# A minibinder against a bacterial polymerase nucleotidyl transferase domain-containing protein

The starting design is a helical minibinder of 81 residues. It sits against a bacterial polymerase nucleotidyl transferase domain-containing protein, of which the sequence here may be a single domain.

Target: MIPPFDSDGHLPPGLHLSDWIEFHERFCIFTHSDCRLQLCHQIERMIEEARASNIVERLIFGGSFVTSKSEPNDFDCVIVLSPGIDYERLQPFQRWVADTREASRRYRGDVFVARANQETLSIYLDFFARNRDGKQVGLIEVTI

Starting binder: MKKEKLLKIGEEFASGDEVIYSAFKKAFEEYEEEKLSGEEFIDNFVELFKEAMESGELPNNSQYKTLVKVIPKALRLVLEQ

Modelled complex:
Amino acid sequence: MIPPFDSDGHLPPGLHLSDWIEFHERFCIFTHSDCRLQLCHQIERMIEEARASNIVERLIFGGSFVTSKSEPNDFDCVIVLSPGIDYERLQPFQRWVADTREASRRYRGDVFVARANQETLSIYLDFFARNRDGKQVGLIEVTI
Amino acid sequence: MKKEKLLKIGEEFASGDEVIYSAFKKAFEEYEEEKLSGEEFIDNFVELFKEAMESGELPNNSQYKTLVKVIPKALRLVLEQ
Repeated sequence: MIPPFDSDGHLPPGLHLSDWIEFHERFCIFTHSDCRLQLCHQIERMIEEARASNIVERLIFGGSFVTSKSEPNDFDCVIVLSPGIDYERLQPFQRWVADTREASRRYRGDVFVARANQETLSIYLDFFARNRDGKQVGLIEVTI
Repeated sequence: MKKEKLLKIGEEFASGDEVIYSAFKKAFEEYEEEKLSGEEFIDNFVELFKEAMESGELPNNSQYKTLVKVIPKALRLVLEQ
């Protein structure tokens, strides 16, 4: 469940679990923002293709997209891959979500790929859990 | 042990990007062969990464500007253990 924004328009610190319907209602439906609708079309496509890939374990969103900002420039997402993947045998549709360059180009967002390694994921989450001013802010995990 | 952790970090953060991995490996090999400090290693990697963004071998965008901040942080945490 996604908590209310604080007085600065940020999520309270922590990793908040959400489904797509709740995420869409909260971040995609803004009265004054067609850009959020376009970004959400790309996010929905990414979520669908991540599910179809069978190699994605978690999807975690941060940055200005998961704030009250009406016109974020893009979205930020960490794709967490399952353990035990043979990266040399990936199919093309799996590479869409496993390759940092391909994912960002395809979905037109800042997409970072964390292989199933606690250190890699922790570093990304710690980075996104602080805004430009150093304030601790919340992240959203969208269920797959 | 520390060497293995650094190599693992470099491979995992590159996430299949051969140019990132090449910059990492070059900096790492110099670090090992020349007995550089951890900070010299990180500075050399960052320089190679930035040169690749300026030359067009890597995208020069918000994503890669984030990567050039995140990867050194991960390396520094390992080196400070």

All structures and changes in binding described here are predictions, not measurements.

The binder's first and fourth helices lay Phe13, Thr66, Leu67, Val70 and Ala74 over a hydrophobic patch formed by target Phe112, Ile123, Tyr124 and Phe127. Nearby the contacts are polar: binder Asp17 and Glu57 engage target Arg101, while binder Ser15 and Gln63 hydrogen-bond to the backbone of a target strand.

## Tyrosine in place of Glu57, histidine in place of Gln63, tryptophan in place of Lys69

The backbone of Glu57 bonds to target Arg101. Gln63 hydrogen-bonds to target Thr100, Ser104 and Val111, and Lys69 rests on target Phe127.

This variant is predicted to bind more loosely than the starting design. His63 keeps the Ser104 bond but loses both bonds to the target backbone, and Tyr57 makes no lasting contact. These losses probably outweigh the contacts gained elsewhere.

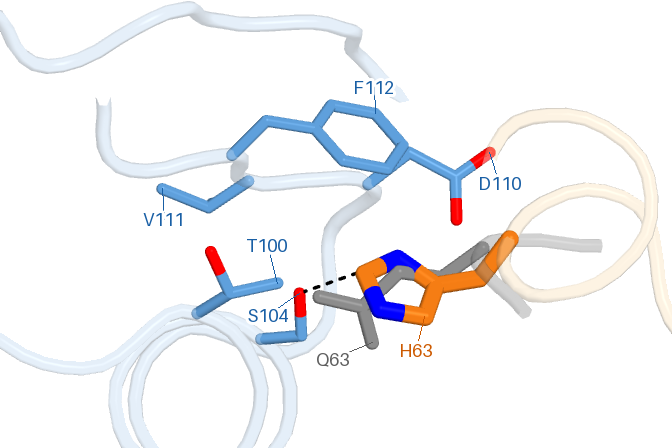
Histidine in place of Gln63, with the old side chain gray, the new one orange, and target residues including Thr100, Ser104 and Phe112 blue. In every panel, a dashed line is a polar contact in that particular model; the text goes by what most predictions agree on, which may be fewer bonds.

## Isoleucine in place of Leu58, glutamate in place of Pro59, alanine in place of Lys69

Loop residues Leu58 and Pro59 only graze target Arg101, while Lys69 lies against target Phe127.

The variant is predicted to lose affinity. Ala69 still reaches Phe127, but the new loop residues make no steady contact, and binder Glu57 loses its bond to Arg101. Removing proline may loosen the loop.

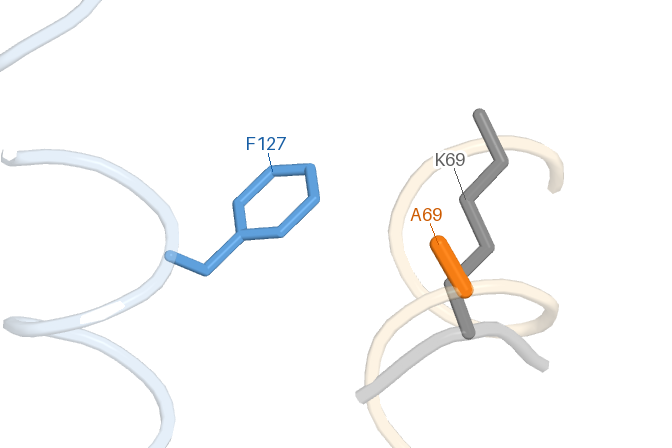
Alanine in place of Lys69, beside target Phe127.

## Asparagine in place of Ser15, arginine in place of Lys69

Ser15, in a loop, bonds to the backbone of target Val113. Lys69 meets target Phe127 from the fourth helix.

This binder is a far stronger predicted hit and becomes the running best, carrying both swaps forward. Asn15 lies against Val113 and hydrogen-bonds to target Tyr87, Thr100 and the backbone of Ala98. Arg69 stays on Phe127, near the like charge of target Arg132. The asparagine amide, both donor and acceptor, offers a plausible explanation, but neither swap is tested alone.

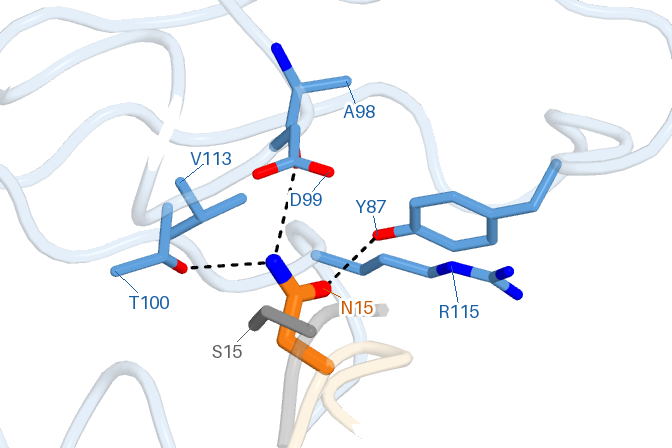
Asparagine in place of Ser15, among target Tyr87, Ala98, Thr100 and Val113.

## Valine in place of Thr66, alanine in place of Val70

On the fourth helix, Thr66 touches target Phe112 and Phe127, and Val70 touches target Tyr124 and Phe127.

Binding is expected to be much looser than for the running best. Val66 keeps both partners, but Ala70 leaves its aromatic rings and only brushes target Ile123. A methyl group is probably too small for this space.

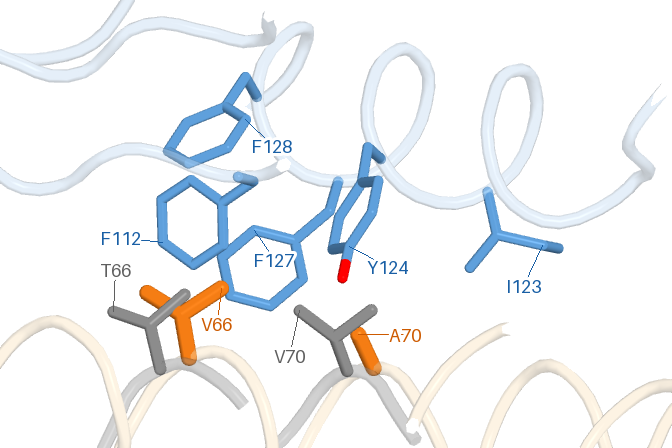
Valine in place of Thr66 and alanine in place of Val70, facing target Phe112, Tyr124 and Phe127.

## Tyrosine in place of Asp17 and Glu57, glycine in place of Gln63

Asp17 forms a salt bridge with target Arg101, which the Glu57 backbone also holds. Gln63 bonds to target Thr100, Ser104 and Val111.

The variant loses much of its predicted affinity. It cannot be placed reliably on the target, so its contacts are unknown. Removing several polar anchors together is a likely cause.

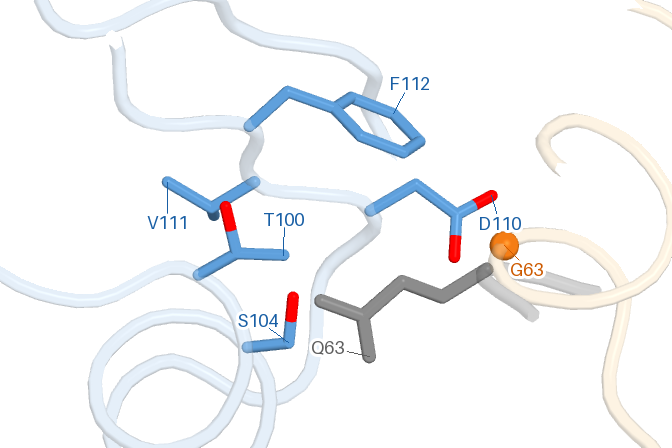
Glycine in place of Gln63, with target Thr100, Ser104 and Val111.

## Isoleucine in place of Glu12, tryptophan in place of Phe13, phenylalanine in place of Gln63

On the first helix, Glu12 touches target Gln118 and Thr120, and Phe13 touches target Thr120, Ile123 and Tyr124. Gln63 bonds to target Thr100, Ser104 and Val111.

This binder is modelled as a far weaker hit. Trp13 spreads across the hydrophobic patch, but the binder shifts, Phe63 makes no hydrogen bonds, and Asn15 loses target Ala98 and Val113. The added bulk seems to pull the loops off their partners.

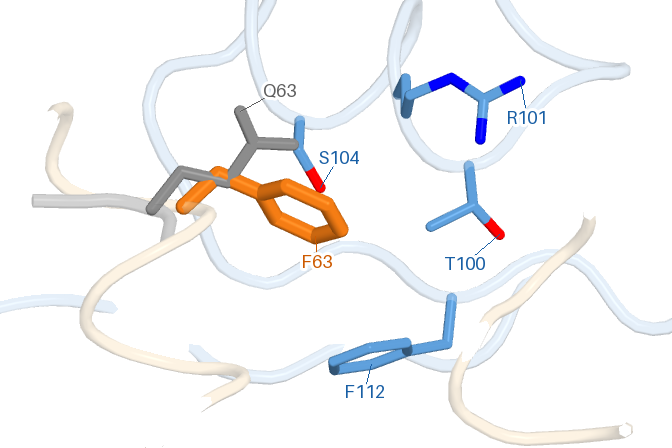
Phenylalanine in place of Gln63 near target Thr100, Ser104 and Phe112, with the old binder laid onto the new pose.

## Leucine in place of Ile9, methionine in place of Lys25 and Gln63

Ile9, on the first helix, skims target Glu119, Thr120 and Ile123. Lys25, on the second, has no steady partner. Besides its hydrogen bonds, Gln63 leans on target Asp110 and Phe112.

Predicted binding is tighter, and all three swaps enter the running best. Met63 nestles against target Thr100, Asp110, Val111 and Phe112, and its backbone bonds to Asp110. Leu9 settles on Glu119, whose backbone now bonds to binder Glu12. Flexible packing may compensate for glutamine's lost bonds, though the credit cannot be divided among the swaps.

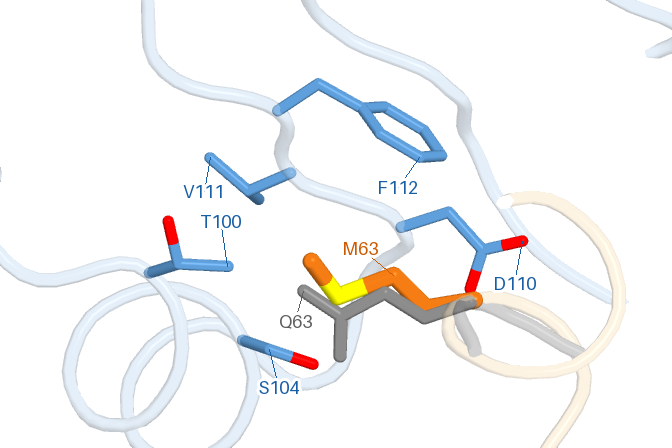
Methionine in place of Gln63, among target Thr100, Asp110, Val111 and Phe112.

## Leucine in place of Phe13 and Val70, tryptophan in place of Leu58

Phe13 and Val70 both contact the hydrophobic patch, sharing target Tyr124. Leu58 hardly reaches target Arg101.

The variant suffers a large computed loss of affinity. Leu70 keeps valine's partners and Trp58 finds none, while Leu13 touches only target Thr120. Binder Asn15 also loses its bonds to target Tyr87 and Ala98, suggesting that the Phe13 ring helps seat the neighbouring loop.

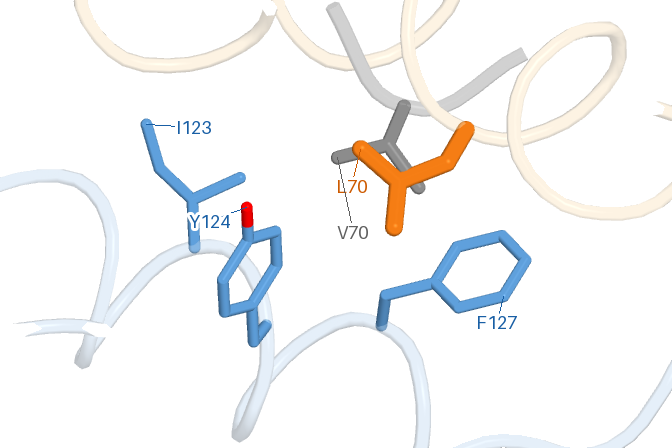
Leucine in place of Val70, beside target Ile123, Tyr124 and Phe127.

## Serine in place of Glu12, methionine in place of Arg69

Glu12 touches target Gln118 and bonds to the backbone of target Glu119. Arg69 lies on target Phe127, near target Arg132.

This binder is a weaker predicted hit. Met69 keeps Phe127 and removes the like-charge pairing, but Ser12 appears too short to replace glutamate. Any electrostatic relief apparently fails to cover that loss.

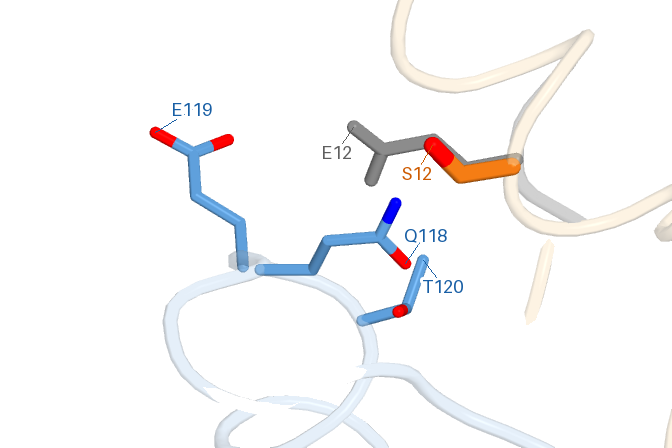
Serine in place of Glu12, near target Gln118, Glu119 and Thr120.

## Tryptophan in place of Val19, isoleucine in place of Ala74

Val19, on the second helix, grazes target Arg101. Ala74, on the fourth, sits against target Ile123.

Modelled binding is far looser. Trp19 finds no steady partner and Ile74 keeps Ile123, but binder Phe13 loses its hold on the patch. The larger residue at 74 may crowd it out.

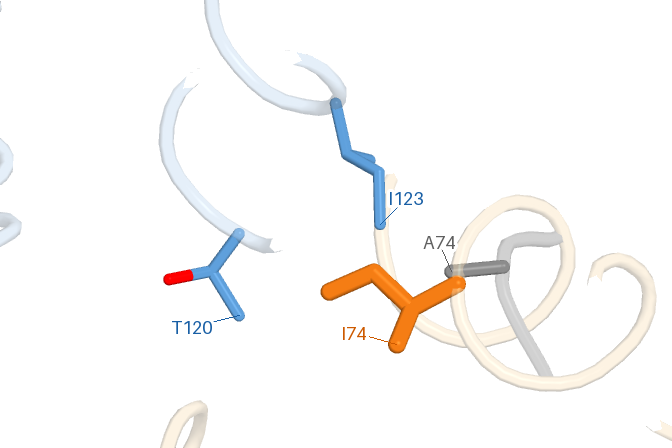
Isoleucine in place of Ala74, beside target Thr120 and Ile123.

## Tyrosine in place of Phe13, tryptophan in place of Asn15 and Ala74

Phe13 and Ala74 share target Ile123, while Asn15 bonds to target Tyr87, Ala98 and Thr100.

The variant's predicted affinity falls sharply. The binder shifts, Trp74 takes over Phe13's partners, Tyr13 retains only target Thr120, and Trp15 has no stable contact. Bulk at 74 again seems to displace residue 13, and the asparagine bonds are gone too.

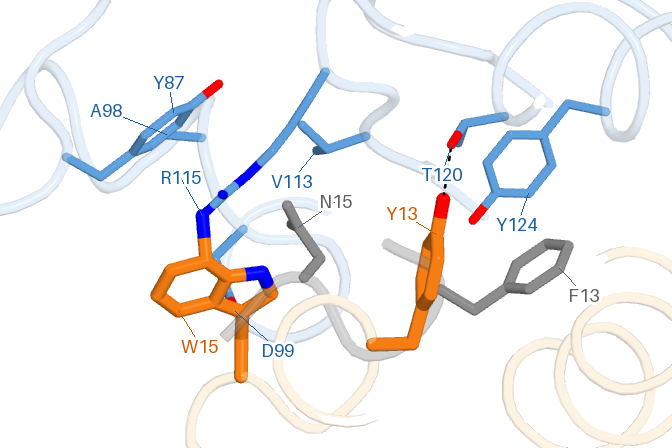
Tyrosine in place of Phe13 and tryptophan in place of Asn15, with target Tyr87, Val113, Thr120 and Tyr124.

## Isoleucine in place of Leu9, serine in place of Asn15, glutamine in place of Met63

These swaps restore starting residues. Leu9 touches target Glu119, Asn15 bonds to target Tyr87, Ala98 and Thr100, and Met63 lies along the target strand.

This binder is computed to be a much weaker hit. Gln63 recovers its hydrogen bonds, but Ile9 makes only glancing contact and Ser15 holds nothing steadily. Since Met25 and Arg69 remain, the running best evidently depends on one or more of the reverted positions.

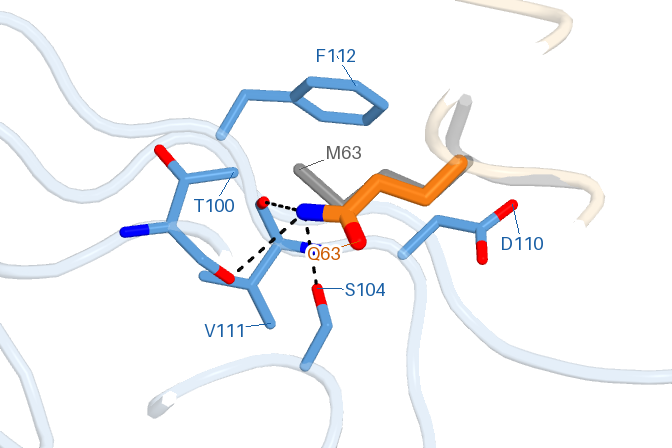
Glutamine in place of Met63, among target Thr100, Ser104 and Val111.

## Arginine in place of Glu12, tyrosine in place of Phe13, glutamate in place of Asp17

Glu12 holds target Gln118 and Glu119, Phe13 sits on the patch, and Asp17 pairs with target Arg101.

Binding is predicted to be far looser, and no dependable pose emerges. The reversed charge, added hydroxyl or longer acid could each contribute, but there are no contacts to distinguish them.

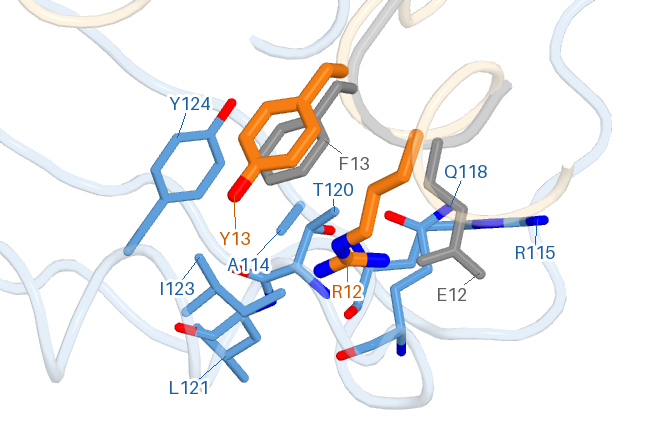
Tyrosine in place of Phe13 and arginine in place of Glu12, laid onto the earlier pose near target Arg115, Thr120 and Tyr124.

## Glycine in place of Lys35, arginine in place of Met63, lysine in place of Arg69

Loop residue Lys35 has no steady partner. Met63 lies against target Thr100 and the strand, and Arg69 against target Phe127.

The variant is expected to lose affinity. Lys69 keeps Phe127. Arg63 bonds to target Thr100 and Val111, while binder Asn15 loses its own bond to Thr100, so the two may compete.

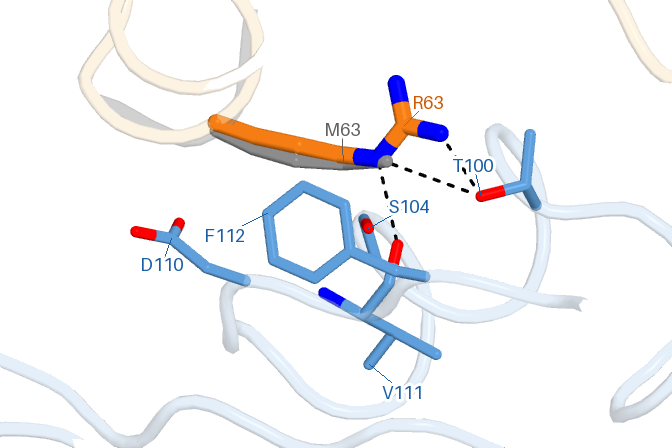
Arginine in place of Met63, beside target Thr100, Asp110 and Val111.

## Aspartate in place of Glu12, asparagine in place of Asp17, tyrosine in place of Glu57

Glu12 reaches the backbone of target Glu119, while Asp17 and Glu57 both hold target Arg101.

This binder is a far weaker predicted hit, with no trustworthy placement. Removing two acids near Arg101 is a plausible cause, although shortening residue 12 may also matter.

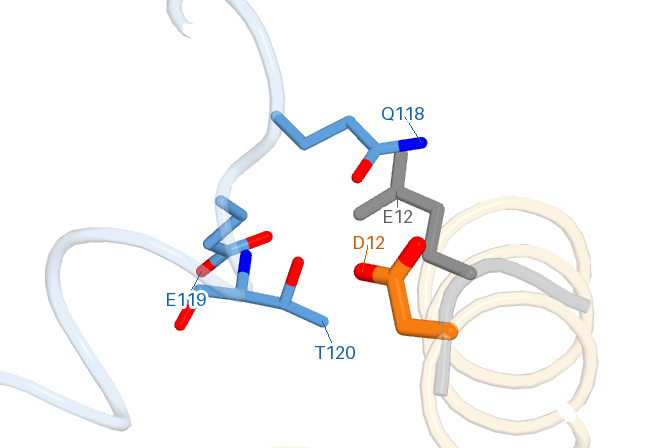
Aspartate in place of Glu12, laid onto the earlier pose beside target Gln118, Glu119 and Thr120.

## Methionine in place of Leu58, arginine in place of Ser62, alanine in place of Val70

Leu58 brushes target Arg101. On the fourth helix, Ser62 bonds to target Asp74 and Asp110, and Val70 covers target Tyr124 and Phe127.

Computed binding is much looser, and the pose is uncertain. Arginine may be too large for the serine site despite its complementary charge, and alanine probably underfills position 70 again.

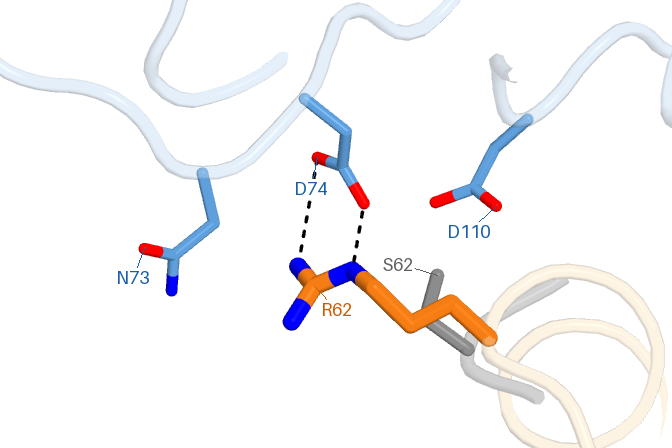
Arginine in place of Ser62, near target Asn73, Asp74 and Asp110.

## What this target wants

The best design overall carries Leu9, Asn15, Met25, Met63 and Arg69. It is predicted to bind far better than the start, with a confidently modelled interface.

Final binder: MKKEKLLKLGEEFANGDEVIYSAFMKAFEEYEEEKLSGEEFIDNFVELFKEAMESGELPNNSMYKTLVRVIPKALRLVLEQ

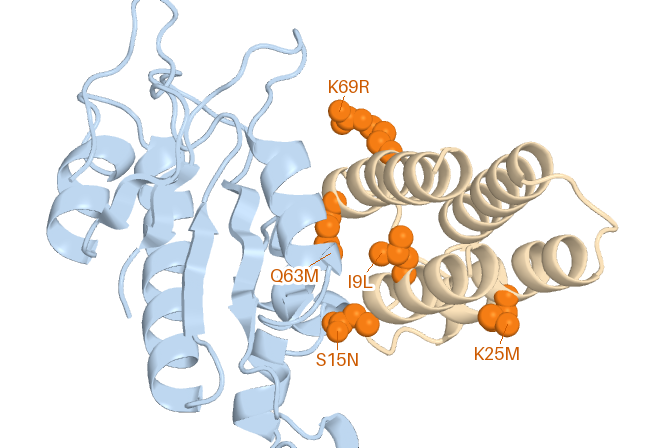
The final complex, with the target pale blue, the binder pale orange, and side chains that differ from the start as orange spheres.

Because every variant combines swaps, preferences at single positions are inferences. Over the target's hydrophobic patch, the predictions favor closely fitted binder residues: phenylalanine at 13, valine at 70 and a small alanine at 74, supported by Thr66, Leu67 and Arg69.

Around the patch, they favor asparagine at binder position 15 for hydrogen bonding, flexible methionine at 63, a small polar serine at 62, and Leu9 and Glu12 reaching target Glu119. Binder Asp17 and the Glu57 backbone hold target Arg101.

They disfavor variants that add bulk at binder positions 15, 62 or 74, put rings at 63, shrink 70, replace Phe13, or disturb the acids beside target Arg101. A new contact seems to help little when it displaces an established one.